# Mutations in a nanobody designed against Ppa

The target was the bacterial inorganic pyrophosphatase Ppa.

Target sequence: MIEKSQKEFAVEKYQEADLNQTHRFFIGVPQRHPEDDKILILLTDPFSKHKEFYEFSIDSIGHLEEIGTIANEDGESAMQVRVWVKKGMTAIKAKPFIVK

Starting nanobody, numbered sequentially: QVQLVESGGGLVQAGGSLRLSCVVSGSISDVFSVGWYRQAPGKQRELVAAIYLGVFINYVDSVKGRFTISKDNAKKTVYLQMNSLKPEDTADYFCNLKDLGILGKQVWGQGTQVTVSS

Folding the sequences together gives this model.
């Protein structure tokens, strides 16, 4: 019969080989979007004063896994995840720059 | 403050079943994950099952098809249904909650012992 319903379908439908064909992964430190709980912020430089990050719709994410903890020289730490995002979806990438 | 209280551990024969519960209390706003870890004597604590962002579920390979993680938001409780238990599943089982954010703050429960006899 059908799988573990809705909770497990994404993992079972997106085995690693299938994920590579239909998704691209990104690595970073997850944060909640301050205005929209359907958007995941993924920090790529979590300890920087001016952060680089992605915004992904949670609906565009097929799989997510913890990959470890990173730390800076000051002992601050953050958990990194790998997020598998469906190809063809729109996302935002934000990068600081110097205004000249 | 967030607190986690586990229950449901005990002694069970191989092939049997147990259901662990983790009651989450306190103010919870930006939960990244809730899940279950286990630690056998002399071994490192390992992930068993977790729910991420309320939607994505991962299991360690050794329990797939036998264990099921679920939650009841109304009761603020996370469950681990353990079927077809094996002696290798013997361990202390811990509930864990991780917040979103850079500091990676997390909370652990006190643990509940599961012993599977042959």
């Amino acid at each position: 019969m059908i799988e573990k319903s809705q909770k497990e379908f994404a993992v079972e439908k997106y085995q690693e080989a299938d994920l590579n064909q239909t998704h691209r992964f990104f690595i970073g430190v997850p944060q909640r979007h301050p205005e929209d709980d359907k958007i995941l912020i993924l920090l790529t430089d979590p300890f920087s004063k001016h952060k680089e990050f992605y915004e992904f719709s949670i609906d565009s994410i097929g799989h997510l896994e913890e990959i470890g903890t990173i730390a800076n020289e000051d002992g601050e730490s953050a958990m990194q995840v790998r997020v598998w995002v469906k190809k063809g979806m729109t996302a935002i990438k934000a990068k600081p720059f110097i205004v000249k | 403050q967030v607190q986690l209280v586990e229950s449901g551990g005990g002694l069970v024969q191989a092939g049997g079943s147990l259901r662990l519960s983790c009651v989450v209390s306190g103010s919870i706003s930006d939960v990244f994950s809730v899940g279950w870890y286990r630690q056998a004597p002399g071994k490192q604590r390992e992930l068993v099952a977790a729910i991420y962002l309320g939607v994505f579920i991962n299991y360690v390979d050794s329990v797939k098809g036998r264990f099921t993680i679920s939650k009841d938001n109304a009761k603020k409780t996370v469950y681990l249904q353990m079927n077809s238990l094996k002696p290798e599943d013997t361990a202390d089982y811990f509930c864990n909650l991780k917040d979103l954010g850079i500091l990676g703050k997390q909370v652990w429960g006190q643990g509940t012992q599961v012993t599977v006899s042959s």

All structures and outcomes below were predicted computationally, and none was tested experimentally.

## F56->Q

Binder residue F56, in CDR2, lay against target residues I58, I61, G62 and L64. Adding F56->Q was predicted to weaken binding, and the starting design was kept. In a shifted pose, glutamine touched target H63 and hydrogen-bonded to the G62 backbone, while binder I102 left target P46 and F47. The hydrogen bond probably could not repay the lost hydrophobic packing.

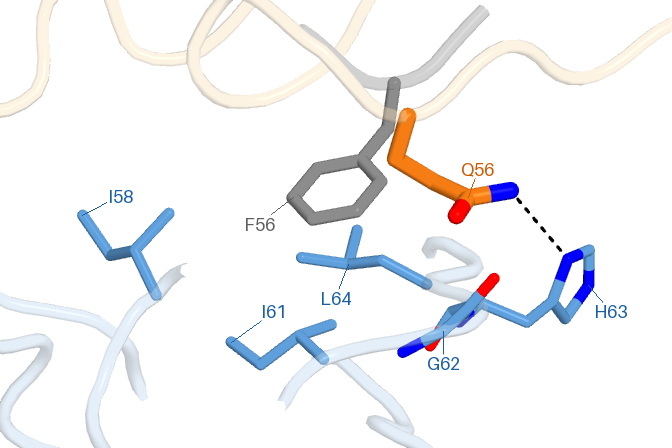
F56->Q beside target I58 and I61 to L64, with the old side chain gray, the new one orange and target residues blue. Only one of the repeated predictions is pictured each time, with dashes for its possible hydrogen bonds; the text goes by what most predictions agree on, which may be fewer bonds.

## I102->L

In CDR3, I102 contacted target L43, P46 and F47 and formed a backbone hydrogen bond with A78. As far as predicted binding went, I102->L was neutral, so isoleucine stayed. The pose moved and leucine retained only the P46 contact, a loss that the outcome did not reflect.

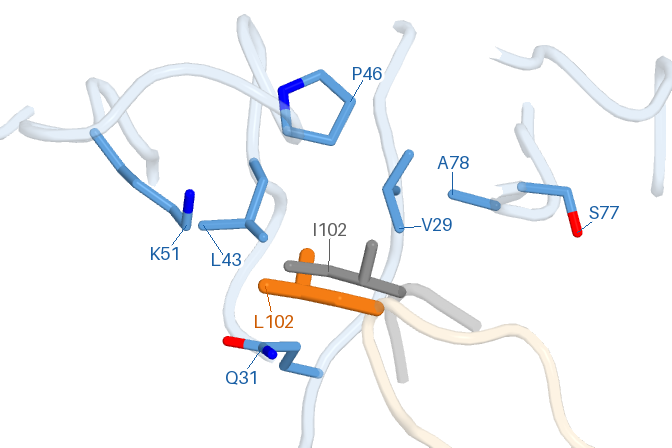
I102->L near target L43, P46 and A78.

## L100->F

L100 of CDR3 rested on target P30, Q31 and R32. In modelled binding, the L100->F variant was improved, and it became the best design so far. Phenylalanine met the same residues, perhaps covering them better with its broad ring. The binder also repositioned, so that its framework Y37 hydrogen-bonded to target E66 and its L53 reached target I58.

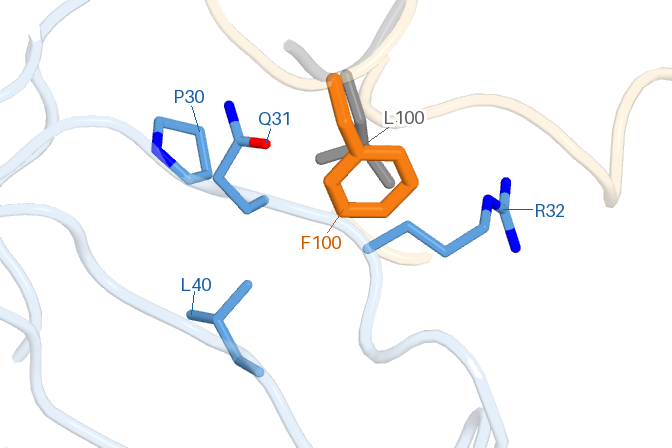
L100->F with target P30, Q31, R32 and L40.

## F32->I

The CDR1 residue F32 sat against target P30, L64 and V81. The F32->I variant was expected to keep its affinity and was not adopted. Isoleucine touched target P30 and M79 in an altered pose, where binder Y37, L53 and K98 lost contacts with target E66, I58 and M79, respectively. This nonpolar patch apparently did not require a ring.

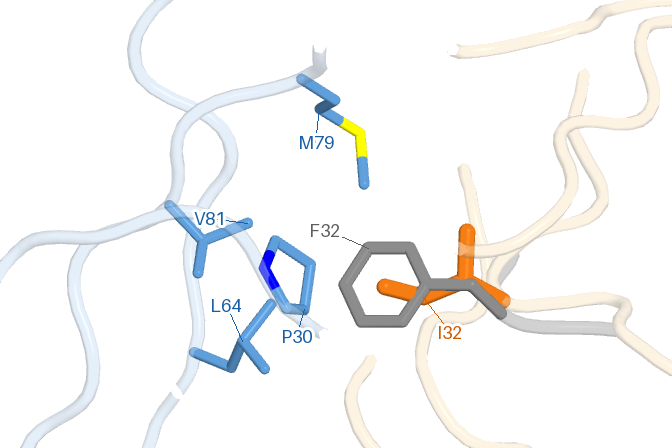
F32->I among target P30, L64, M79 and V81.

## D30->N + G104->L

By this stage, D30 in CDR1 only grazed target R32, and G104 in CDR3 had little contact with target S77. The binder with D30->N + G104->L was a stronger predicted hit than the best design so far, and both mutations were carried forward.

N30 remained marginal, whereas L104 packed against target M79 and made a backbone hydrogen bond with S77. As the pose shifted, binder S29 gained a backbone hydrogen bond to target R32, binder G101 switched its bond from target P30 to Q31, and binder I102 exchanged target F47 for K51. Leucine's added packing was a plausible contributor, but neither mutation was tested alone.

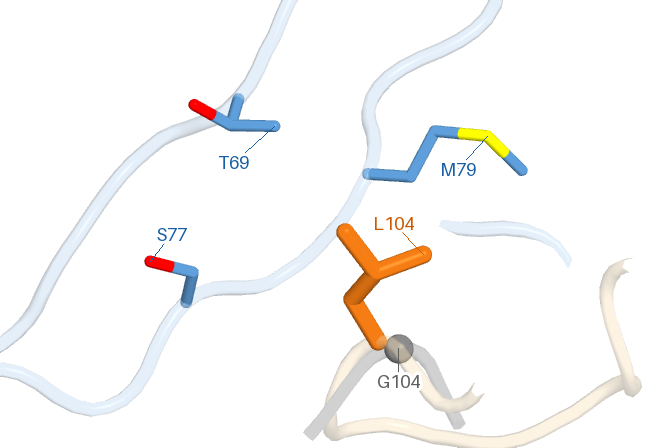
G104->L near target T69, S77 and M79.

## F56->A

F56 still covered target I58, I61, G62 and L64. With F56->A in the sequence, computed affinity was lower, and the mutation was discarded. Alanine touched only target H63. The binder moved, bringing its V55 onto target I58 but taking its K98 off target M79 and its I102 off K51. A methyl group was probably too small for this hydrophobic surface.

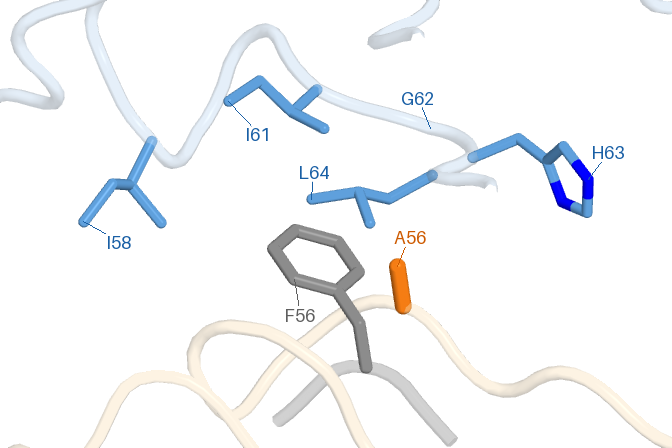
F56->A beside target I58 and I61 to L64.

## L103->P

L103 in CDR3 leaned on target E76. Adding L103->P was predicted to tighten binding, and this mutant became the best design so far. Proline itself made scant contact with target E76 and S77. Its neighbor I102, however, traded target L43 and K51 for V29, F47 and A78, while binder G101 lost its bond to target Q31. Proline restricts the backbone and may have held the loop in a shape that seated I102 better.

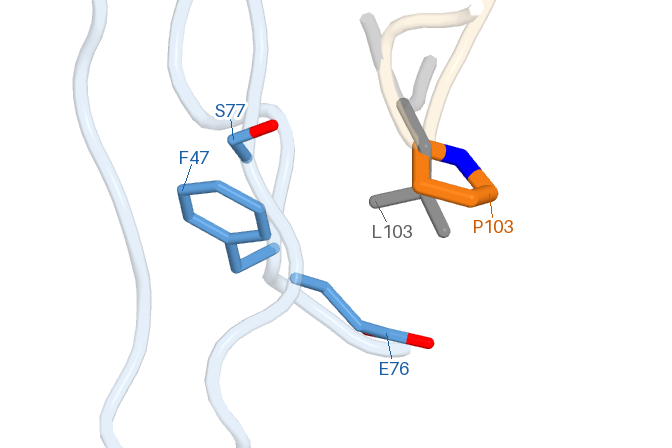
L103->P near target F47, E76 and S77.

## L53->I

In CDR2, L53 contacted target L40, I58 and L64. For predicted binding, L53->I was neutral, and leucine was retained. Isoleucine reached only target L40, which suggested that the other two contacts added little at this position.

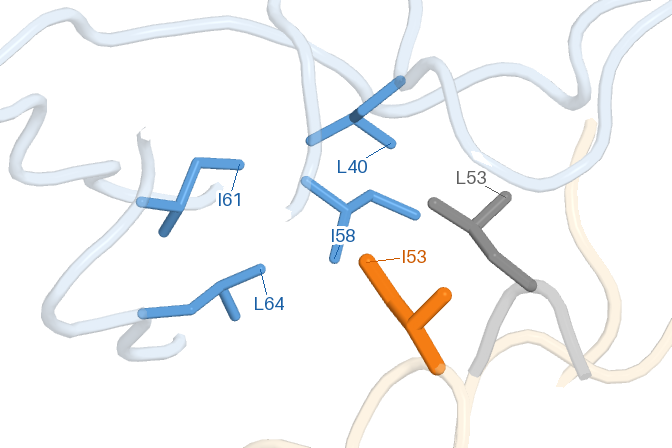
L53->I with target L40, I58, I61 and L64.

## F56->G

This mutation removed the side chain lying across target I58, I61, G62 and L64. Binding of the F56->G variant was predicted to be severely impaired, and it was rejected. Glycine made no lasting contact, and the pose changed. A new salt bridge between binder D99 and target R32 did not compensate. The likely cost was an uncovered hydrophobic patch, possibly compounded by a more flexible CDR2.

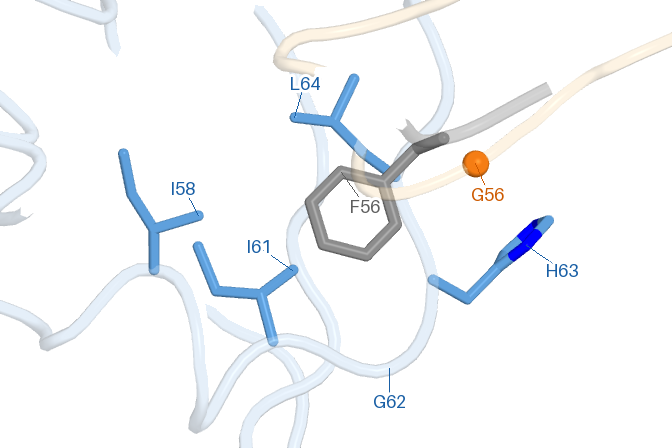
F56->G beside target I58 and I61 to L64.

## K105->F

K105 in CDR3 had no persistent contact with the target. The K105->F variant kept its modelled affinity and was not carried forward. Phenylalanine did not engage the target either, so the added hydrophobic surface presumably had nothing to bury against.

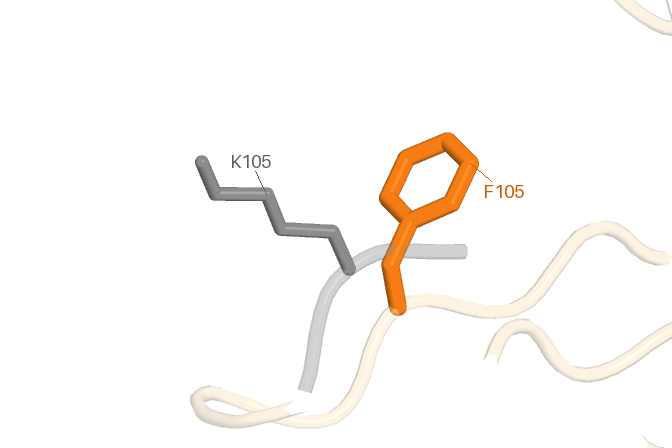
K105->F, with no target residue close enough to be drawn.

## L53->Y

L53 again started from its contacts with target L40, I58 and L64. The binder with L53->Y was a comparable predicted hit to the best design so far, which remained in place. Tyrosine kept the target I58 contact and hydrogen-bonded to the backbone of D37 and I39. Binder N30 gained a hydrogen bond to target R32, and binder F56 left target G62. The polar gains may have roughly offset the lost packing.

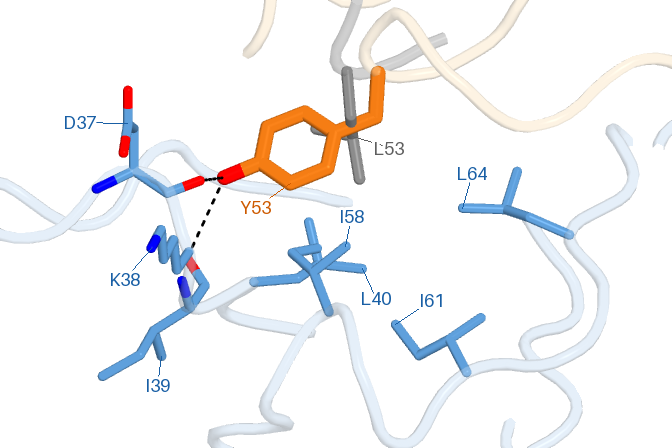
L53->Y near target D37, I39, L40 and I58.

## Y52->R + L53->N

Y52 in CDR2 packed against target L64 and E66 and hydrogen-bonded to E66, while binder L53 touched target L40, I58 and L64. With Y52->R + L53->N in place, predicted affinity was far lower, and both mutations were dropped. No reliable pose emerged, so new contacts could not be assigned. Placing a charged and a polar side chain on a largely nonpolar surface may have disrupted docking, but their effects could not be separated.

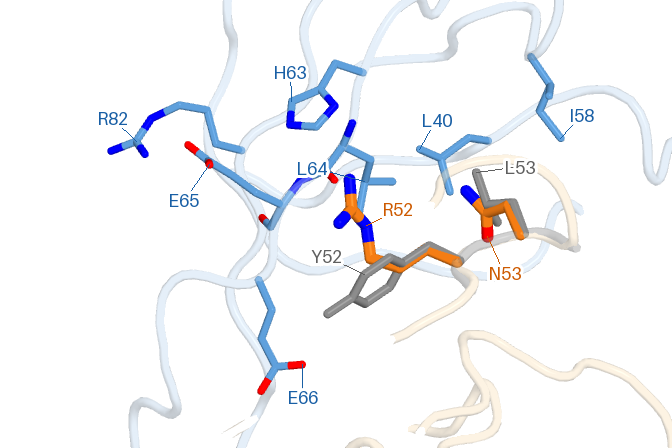
Y52->R + L53->N laid onto the earlier design's pose, near target L40, I58, L64 and E66.

## G101->Y

G101 in CDR3 was again forming a backbone hydrogen bond with target P30. Adding G101->Y was expected to weaken binding, so glycine stayed. The bond disappeared, and tyrosine merely brushed target Q31. Glycine's small size or backbone freedom probably allowed the close approach that this bond required.

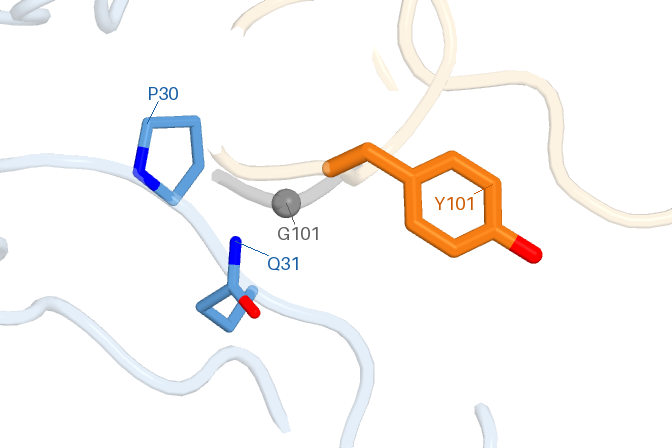
G101->Y with target P30 and Q31.

## F56->I

The ring of F56 still spanned target I58, I61, G62 and L64. In terms of predicted binding, F56->I was beneficial, and this mutant became the best design so far. Isoleucine packed against target I61 and H63, while binder L53 lost target L64. The contacts alone did not explain the gain. Taken with the glutamine, alanine and glycine mutants, it suggested a need for nonpolar bulk, with a branched side chain perhaps fitting better than a ring.

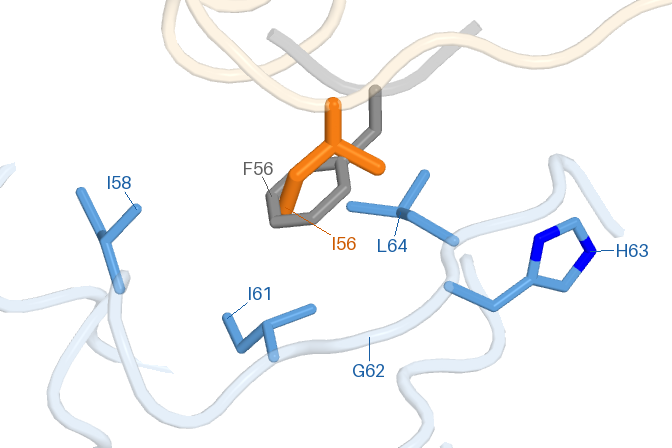
F56->I beside target I58 and I61 to L64.

## N30->H

N30 in CDR1 made only glancing contact with target R32. Modelled binding of the N30->H variant was essentially unchanged, and asparagine was kept. Histidine formed a backbone hydrogen bond to target R32 and both packed against and hydrogen-bonded to target D37. Binder D99 also formed a salt bridge with target R32, and binder F100 reached target L40. Why these additions brought no clear gain was not evident.

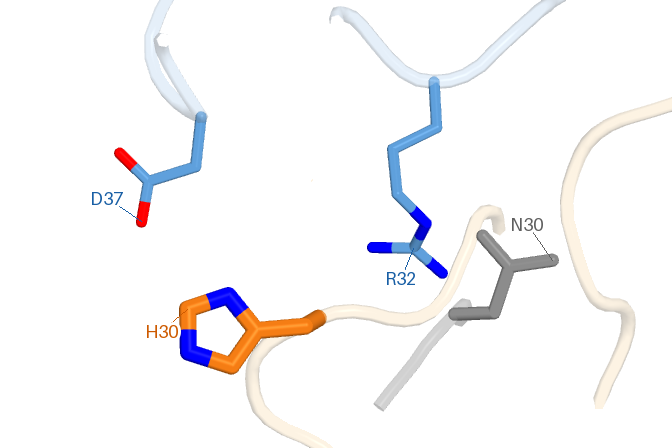
N30->H with target R32 and D37, the old binder laid onto the new pose.

## F32->Y

Binder F32 remained against target P30, L64 and V81. The F32->Y variant was predicted to keep its affinity and was not adopted. Tyrosine contacted target P30, E66, M79 and V81 and hydrogen-bonded to E66, and binder L53 regained target L64. However, binder Y37 and Y52 lost their hydrogen bonds to E66, so the new hydroxyl appeared to replace existing partners for no net benefit.

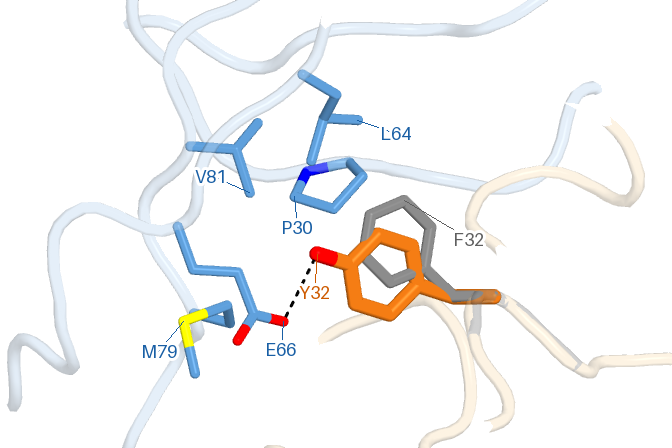
F32->Y among target P30, L64, E66, M79 and V81.

## Final design and target preferences

The best design overall carried D30->N + F56->I + L100->F + L103->P + G104->L. It had a confidently modelled interface and was predicted to bind far better than the starting nanobody.

Final sequence: QVQLVESGGGLVQAGGSLRLSCVVSGSISNVFSVGWYRQAPGKQRELVAAIYLGVIINYVDSVKGRFTISKDNAKKTVYLQMNSLKPEDTADYFCNLKDFGIPLKQVWGQGTQVTVSS

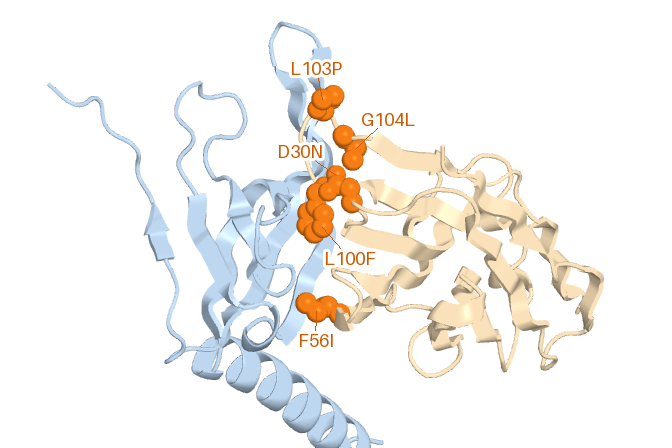
The final complex, with the target pale blue, the binder pale orange and side chains that differ from the start as orange spheres.

The predictions favored a largely hydrophobic binding surface. In CDR2, position 56 needed a sizeable nonpolar side chain, with isoleucine against target I61 and H63 the best of those tried. Position 53 accepted leucine, isoleucine or tyrosine, and CDR1 position 32 accepted phenylalanine, isoleucine or tyrosine against target P30. At the polar center, target E66 took hydrogen bonds from binder Y37 and Y52 and a salt bridge from K98.

In CDR3, the predictions favored phenylalanine at 100 over target P30 to R32, glycine at 101, isoleucine or leucine at 102 near target P46, and proline at 103. Leucine at 104 packed against target A78 and M79, although its benefit was seen only together with D30->N.

The changes to avoid were a small or polar residue at 56, a bulky one at 101, and the arginine and asparagine pair at 52 and 53. Extra hydrogen bonds from positions 30, 32 or 53, or a ring at 105, offered no clear predicted advantage.